# Sequence edits to a minibinder against a ricin B lectin domain protein

The target is a ricin B lectin domain-containing protein from *Crossiella*. The modelled site combines a stretch of β-strand with the loops around it, and the binder is a miniprotein of 64 residues.

Target sequence: MRNRRTAAAALATGMLMTTMGLLSAGTANAAGDYENVQLVPRHAPTMCMEVVDASTQHAADVRLANCTGGAHQRWDVNHVGGNVYEIRPRHSGDKCLDVAWAGTHSGANVLQANCERRTNQRWWQRETSDGYREFLPTHTGGKCLDVKDAAKTHGTDIIQSGCWGGNNQQWKAVV

Starting binder: EDVDVDMNKVKSFEYYDIGDGDFVTIFYQKDKDLPIYVFGNVDDGDLETREITEEEAKKYEKYK

In silico complex, binder last:
């Protein structure tokens, strides 16, 4: 039987050193937790990950898009234990970023799906530089959330693809 | 078995499909000689994680 831990970061981790005054840098997230953020790829920093057409449906596609500030382009990244995260679009309420059909290959599509607590809806984060990180689905150990072909155009597919260190696999959480 | 994978401390990894939806990922750490074994299944959300020896990790190479 696997031992489950609720590893919610202790509220007072102490890693944020500034406690002077009320300015609280808006970085009250536990390491790697983000609320109501845009996810912006490093290769195309004016673009955002979004759920197509702001759909609230299971299996709605996810794509790269011009940033608009809409809730379908805003995400919560929430720790679920073991340094593993769920990524949820804010507009739909109960959906999770999902690698379709738990596909394990490069090119597997990424979409929003009903949250089912499955390894293809759960992600590790790996920091790179300048506030960017890779998101790696836990049902595979070597794949990354990826903007297909490093394209920069509105409507570009978002997929799982082998991690290779490219800017199209590095994402910044923007408040 | 309460080992969390810190991806920032991982230097390399090997993924093994061991059948029936089960997978093993072995994470080799930058500053520690004990790899981290991660076991899971594509139909489940739970991961088993623990430090193992390099000798134990090599036993999974047969799935490559």
């Amino acid at each position: 039987m696997r031992n489950r831990r609720t590893a919610a970061a202790a509220l007072a981790t102490g890693m944020l050193m500034t406690t002077m005054g009320l300015l609280s840098a808006g970085t009250a997230n536990a390491a790697g937790d983000y609320e109501n953020v845009q996810l912006v790829p490093r290769h195309a920093p004016t673009m955002c990950m979004e759920v197509v057409d702001a759909s609230t449906q299971h299996a709605a596609d996810v794509r790269l898009a011009n940033c608009t500030g809409g809730a379908h382009q805003r995400w919560d990244v929430n720790h679920v234990g073991g340094n593993v995260y769920e990524i949820r679009p804010r507009h739909s309420g109960d959906k999770c970023l999902d690698v379709a059909w738990a596909g394990t290959h490069s090119g597997a599509n990424v979409l929003q799906a009903n949250c089912e607590r499955r390894t293809n809806q759960r992600w590790w984060q790996r920091e790179t530089s300048d506030g960017y990180r890779e998101f790696l689905p836990t049902h595979t150990g070597g794949k990354c959330l990826d903007v297909k072909d490093a394209a920069k155009t509105h409507g570009t597919d978002i997929i799982q693809s082998g991690c290779w260190g490219g800017n199209n696999q590095q994402w910044k959480a923007v408040v | 078995e309460d080992v969390d994978v810190d991806m920032n401390k991982v230097k390399s990894f090997e993924y093994y499909d061991i059948g029936d939806g089960d997978f093993v990922t072995i994470f080799y750490q930058k500053d520690k000689d004990l790899p981290i074994y991660v076991f899971g299944n594509v139909d489940d959300g739970d991961l088993e994680t623990r430090e193992i020896t390099e000798e134990e990790a090599k036993k999974y190479e047969k799935y490559k």

At the start, binder M7, N8, F27 and V38 meet the target strand running from W124 to E127. Binder F13, Y15 and F23 lie against the target loop from T138 to G142, while binder residues 41 to 47 follow the target loop from R117 to R122.

All structures and effects of edits described here are inferred from computational prediction, and none is measured. Each mutant is made from, and compared with, the parent, meaning the best design so far.

## D2N + N8P

Both edits lie in the binder's N-terminal loop. D2 has no stable contact, whereas N8 rests against target E127 and hydrogen-bonds to its backbone. Predicted binding is greatly reduced, and the mutant cannot be placed reliably on the target. Proline lacks the asparagine amide and restricts the backbone, making N8P the likelier cause, although the edits are not separated.

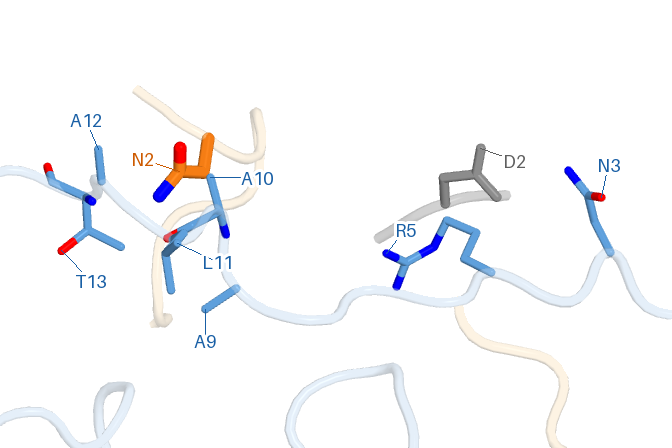
D2N overlaid on the parent's pose, with the old side chain in gray, the new one in orange, and target residues including N3, R5 and L11 in blue. These views use one predicted model apiece and draw its polar contacts as dashes; only those that persist from model to model count as bonds in the text.

## D43S + L47H

In the loop after the binder's third strand, D43 forms a salt bridge and a backbone hydrogen bond with target R118, and L47 lies against target T119 and T138. The pair reduces predicted binding and leaves the pose uncertain. Either the loss of the negative charge or the exchange of leucine for a more polar ring could be responsible.

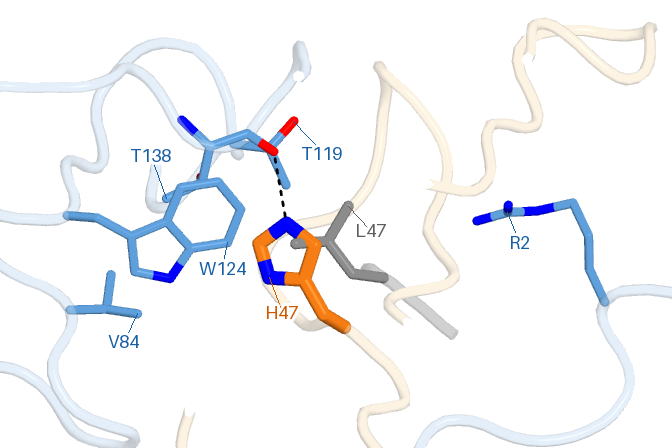
L47H, with target residues including T119, W124 and T138.

## D4S

Binder D4, in the N-terminal loop, touches target G82. With serine here, predicted binding is reduced. No dependable pose emerges, and the modest contact made by aspartate does not readily explain the loss.

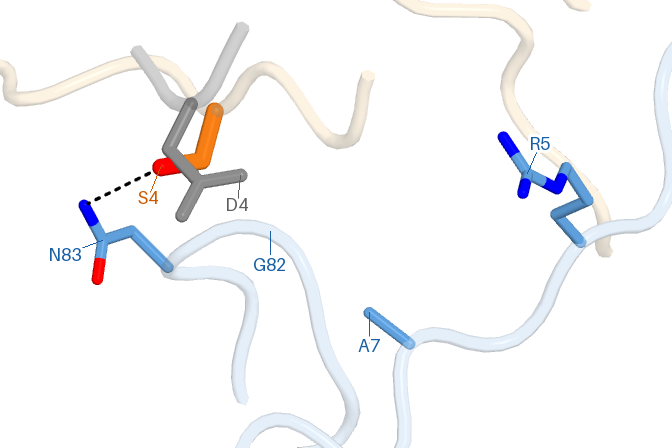
D4S, with target R5, A7, G82 and N83.

## D31N + E54K

Binder D31 sits in a loop and E54 in the helix, and neither engages the target consistently. Predicted binding is essentially unchanged, so the starting design remains the parent. The new residues also stay clear of the target, which probably explains why the shift in charge is tolerated. Binder V5 now touches target W124 and binder V42 touches target A102, without evident benefit.

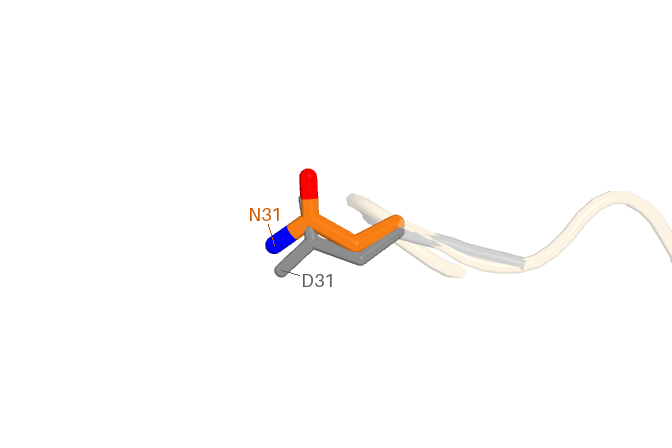
D31N, with the parent overlaid on the mutant's pose and no target residue near enough to draw.

## M7F + G45V

The binder loop residue M7 lies across target W124, Q125 and R126. In another binder loop, G45 makes backbone hydrogen bonds to target R117 and R122. This mutant has reduced predicted binding and no well-defined placement. A rigid ring may fit poorly where methionine can bend, and a β-branched valine may distort the glycine's loop, but their contributions cannot be told apart here.

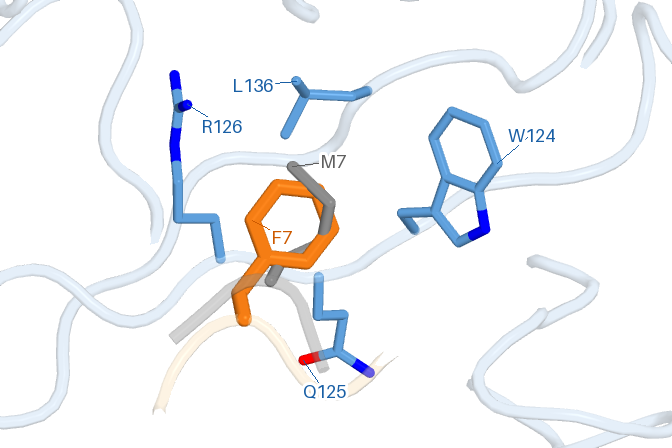
M7F, with target W124, Q125, R126 and L136.

## M7W + E48N

Tryptophan replaces the methionine that covers target W124 to R126, and asparagine replaces binder E48, a fourth-strand residue with no lasting contact. The result is a large reduction in predicted binding. No trustworthy pose is available, but an oversized indole at the interface is a more plausible cause than the edit outside it.

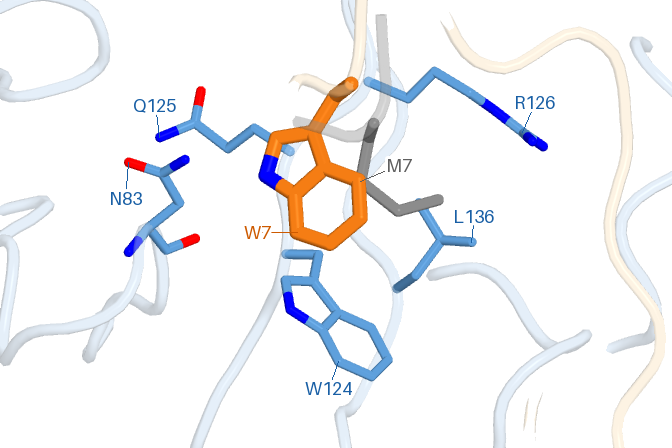
M7W superposed on the parent's pose, with target N83, W124, Q125, R126 and L136.

## K11Q + Q29R

K11 and Q29 belong to the binder's first and second strands, and neither has a persistent target contact. Predicted binding is improved, and this mutant becomes the parent.

Neither new side chain engages the target either, and the differences appear elsewhere. Binder V5 and L47 now reach target W124, and binder F13 reaches target L136. Meanwhile binder V38 leaves target W124, and binder D43 loses its backbone hydrogen bond to target R118. The edits may subtly alter how the sheet is seated, but the contacts show neither how this happens nor which edit matters.

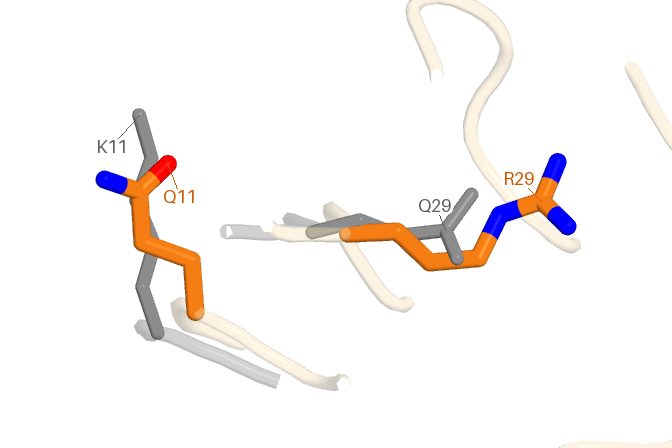
K11Q and Q29R, with no target residue close enough to be shown.

## M7F

Phenylalanine is now introduced alone in place of binder M7, which still spans target W124, Q125 and R126. Predicted binding is sharply reduced, and the pose becomes unreliable. The loss can be assigned to this position, and it suggests that hydrophobicity is insufficient. The surface of the target strand seems to suit a slender, flexible chain better than a ring.

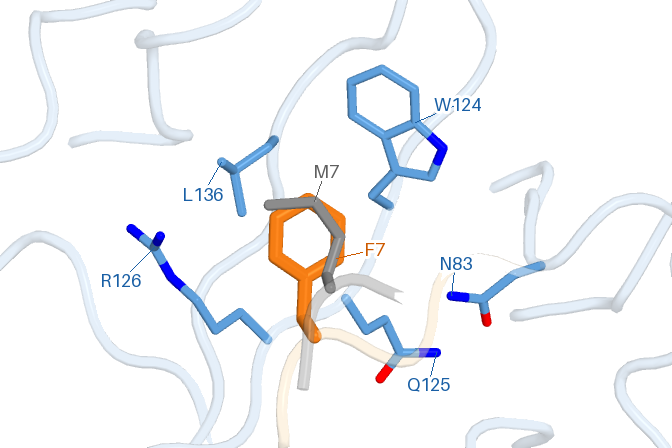
M7F, with target N83, W124, Q125, R126 and L136.

## D4P + Y15K

Binder D4 touches target G82. In the current parent, Y15 on the first strand lies over target T140 and G141 and hydrogen-bonds to the backbone of H139. Together the edits greatly reduce predicted binding, leaving no credible pose. Lysine cannot offer the flat face that tyrosine presents to the target loop, and proline may constrain the binder's N-terminal segment, so both may contribute.

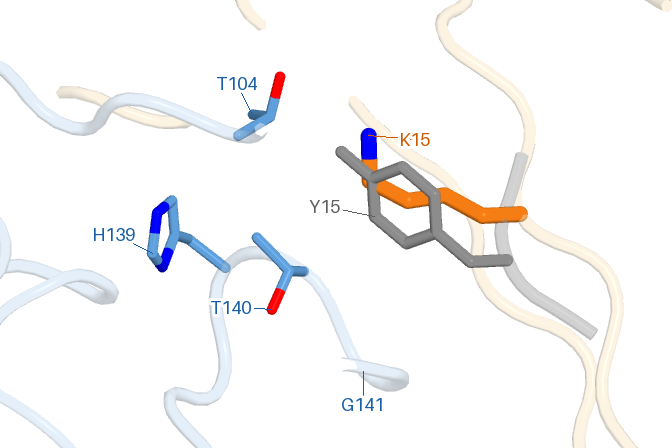
Y15K, with target T104, H139, T140 and G141.

## D6N + M7R

Of these neighbors in the binder's N-terminal loop, D6 only grazes target N83, while M7 covers target W124 to R126. Predicted binding is much reduced, and the binder's position is unresolved. Arginine is flexible like methionine, but it would bring a positive charge close to target R126. This is a plausible penalty, though a role for D6N cannot be excluded.

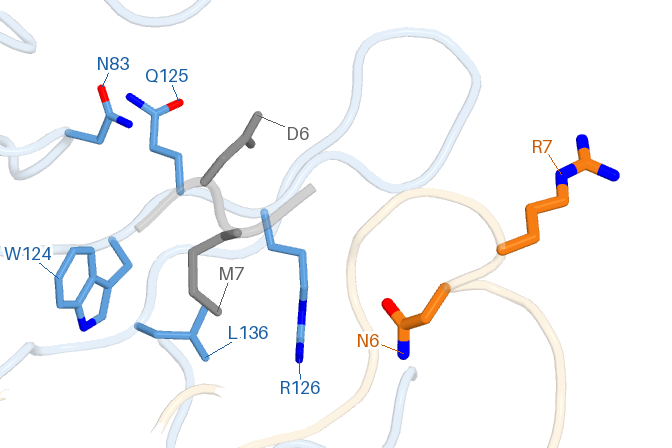
D6N and M7R overlaid on the parent's pose, with target N83, W124, Q125, R126 and L136.

## M7Q + F23L

Binder M7, on target W124 to R126, is edited along with F23, a second-strand residue resting against target T119, T138 and H139. A large reduction in predicted binding follows, without a reliable model of the complex. Glutamine has roughly methionine's length but is polar, and leucine offers less surface than phenylalanine, so packing may suffer in both places.

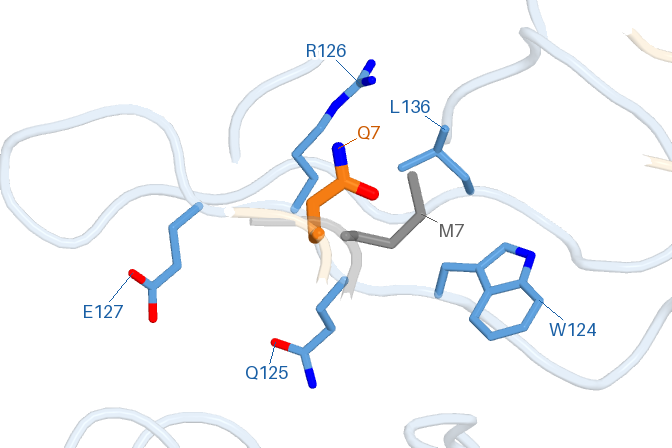
M7Q superposed on the parent's pose, with target W124 to E127 and L136.

## Y15P

Proline replaces the binder's first-strand tyrosine, which contacts target T140 and G141 and bonds to the H139 backbone. This single edit strongly reduces predicted binding. P15 retains only the contact with target G141, and binder V5 and L47 both lose target W124. Proline removes the aromatic ring and also a backbone hydrogen-bond donor, so the distant losses may reflect a disturbed sheet.

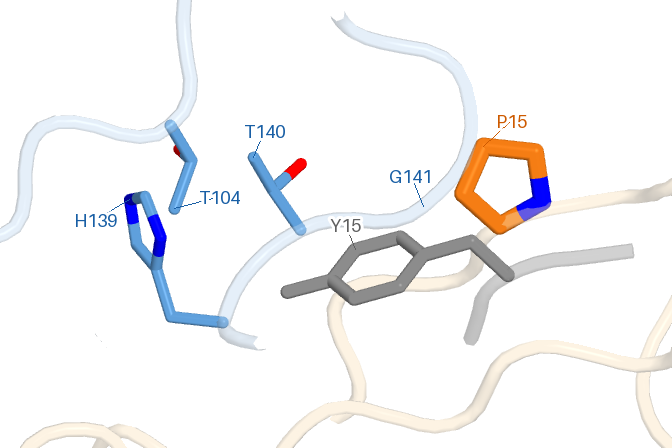
Y15P, with target T104, H139, T140 and G141.

## Y15I + D44N

Binder Y15 engages target H139 to G141, while the backbone of binder loop residue D44 hydrogen-bonds to that of target T119. Predicted binding is greatly reduced, and no pose can be assigned with confidence. Isoleucine suits a strand, which hints that tyrosine's ring and hydroxyl matter in themselves. The charge removed by D44N is an alternative explanation.

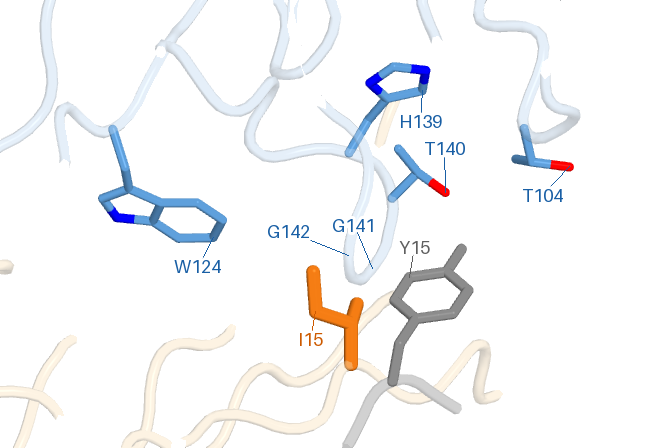
Y15I, with target T104, W124 and H139 to G142.

## N8K + D44Y

Both binder loop residues bond to the target's backbone, N8 at E127 and D44 at T119. Replacing them reduces predicted binding severely and leaves the placement in doubt. Lysine could in principle pair with target E127, but any such attraction is evidently insufficient. The short polar side chains may be better suited to the local hydrogen bonding or loop shape.

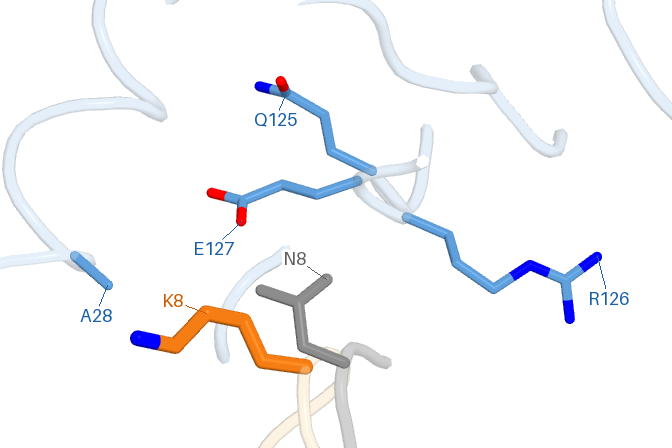
N8K overlaid on the parent's pose, with target A28, Q125, R126 and E127.

## F13L + F23W

On the binder's sheet, F13 contacts target L136, G141 and G142, and F23 contacts target T119, T138 and H139. Predicted binding is reduced by a wide margin. L13 keeps the target glycines but no longer reaches L136, W23 keeps the same partners as phenylalanine, and binder D44 loses its backbone bond to target T119. Leucine may be too short, or tryptophan may push the nearby loop aside.

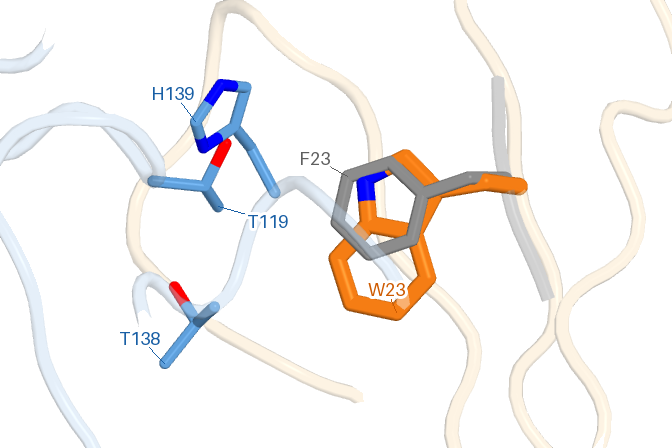
F23W, with target T119, T138 and H139.

## V5Y

Binder V5, in the N-terminal loop, makes a backbone hydrogen bond to target N83 and touches target W124. Tyrosine improves predicted binding and is carried forward with K11Q + Q29R.

Y5 keeps the bond to target N83, packs against that residue, and hydrogen-bonds to target W124 and the G82 backbone. Further along the binder, N8 gains a hydrogen bond to target E127, V10 gains a backbone bond to target R126, and F13 reaches the same arginine. Binder D4 loses target G82, and binder Y15 loses target G141. Tyrosine offers both a broad surface and a polar tip, which probably suits this partly polar patch and helps settle the loop along the target strand.

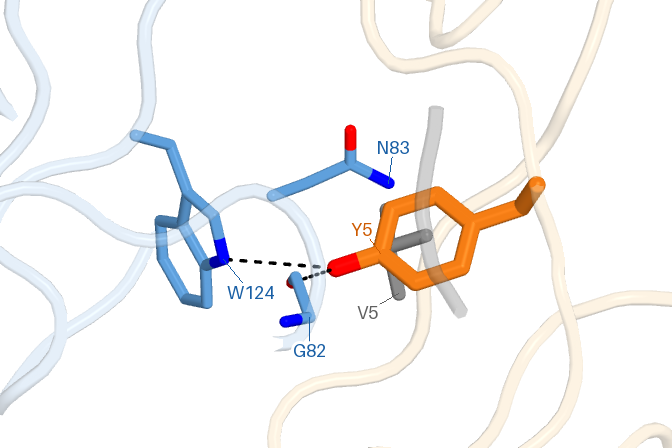
V5Y, with target G82, N83 and W124.

## F23H + D43W

Binder F23, on the second strand, lies against target T119, T138 and H139, and binder loop residue D43 forms a salt bridge with target R118. With both replaced, predicted binding is improved, and the edits are kept.

H23 remains against target T119 and H139 and adds a hydrogen bond to T119, whereas W43 only brushes target R117 and R118. Elsewhere, binder T25 bonds to the backbone of target T140, binder V42 touches target A102, and binder D46 forms a salt bridge with target R117. A compact polar ring may suit the threonine's surroundings, and the new salt bridge may offset the lost one, but neither edit can be credited alone.

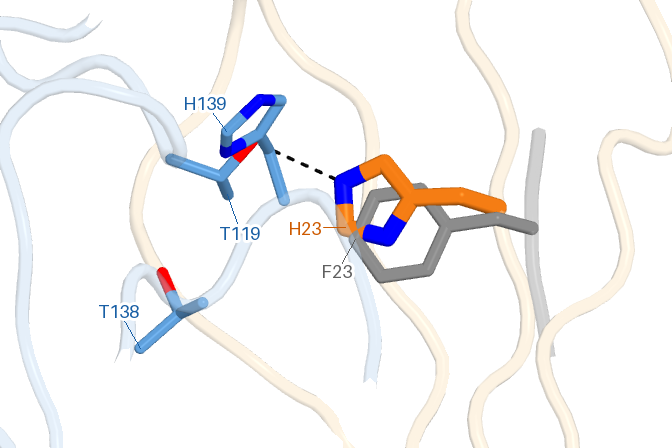
F23H, with target T119, T138 and H139.

## V5Y + K11Q + F23H + Q29R + D43W

The best design overall combines these edits. Its predicted binding is greatly improved over the start, and its interface is modelled with confidence.

Final binder: EDVDYDMNKVQSFEYYDIGDGDHVTIFYRKDKDLPIYVFGNVWDGDLETREITEEEAKKYEKYK

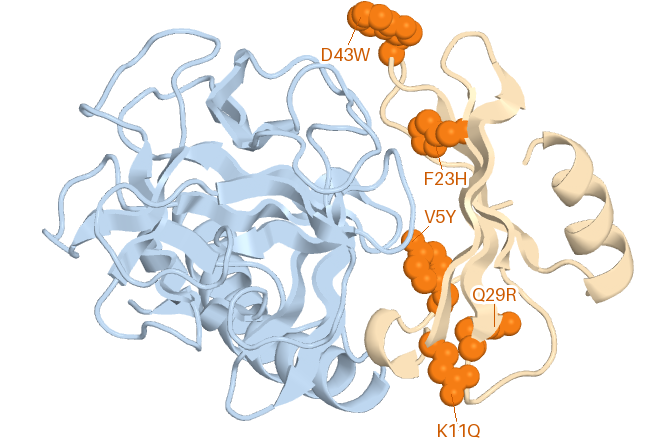
The final complex, with the target in pale blue, the binder in pale orange, and side chains that differ from the start as orange spheres.

## What the predictions favor

Along the target strand from W124 to E127, the predictions favor a closely fitted binder loop. It has a hydrogen-bonding aromatic at position 5, a flexible, nonpolar methionine at 7 and, less certainly, a short amide at 8. Binder F27 and L47 add hydrophobic packing around target W124.

Against the target loop from T138 to G142, the favored side chains are rings projecting from the binder's sheet. F13 spans target R126, L136, G141 and G142, and Y15 ends up against target T104 and T140. Position 23 appears to suit a modest ring able to bond with target T119. Near the target arginines, the final binder uses backbone hydrogen bonds from V42 and G45, and its acidic D46 pairs with target R117 and R122. An acid at binder position 43 is dispensable in this setting.

The clearest edits to avoid are phenylalanine at binder position 7, proline at 15 and serine at 4, each of which reduces predicted binding alone. Paired edits also argue, more tentatively, against bulky, polar or charged replacements for M7, aliphatic or charged replacements for the sheet's rings, and changes to binder N8, D44 or G45.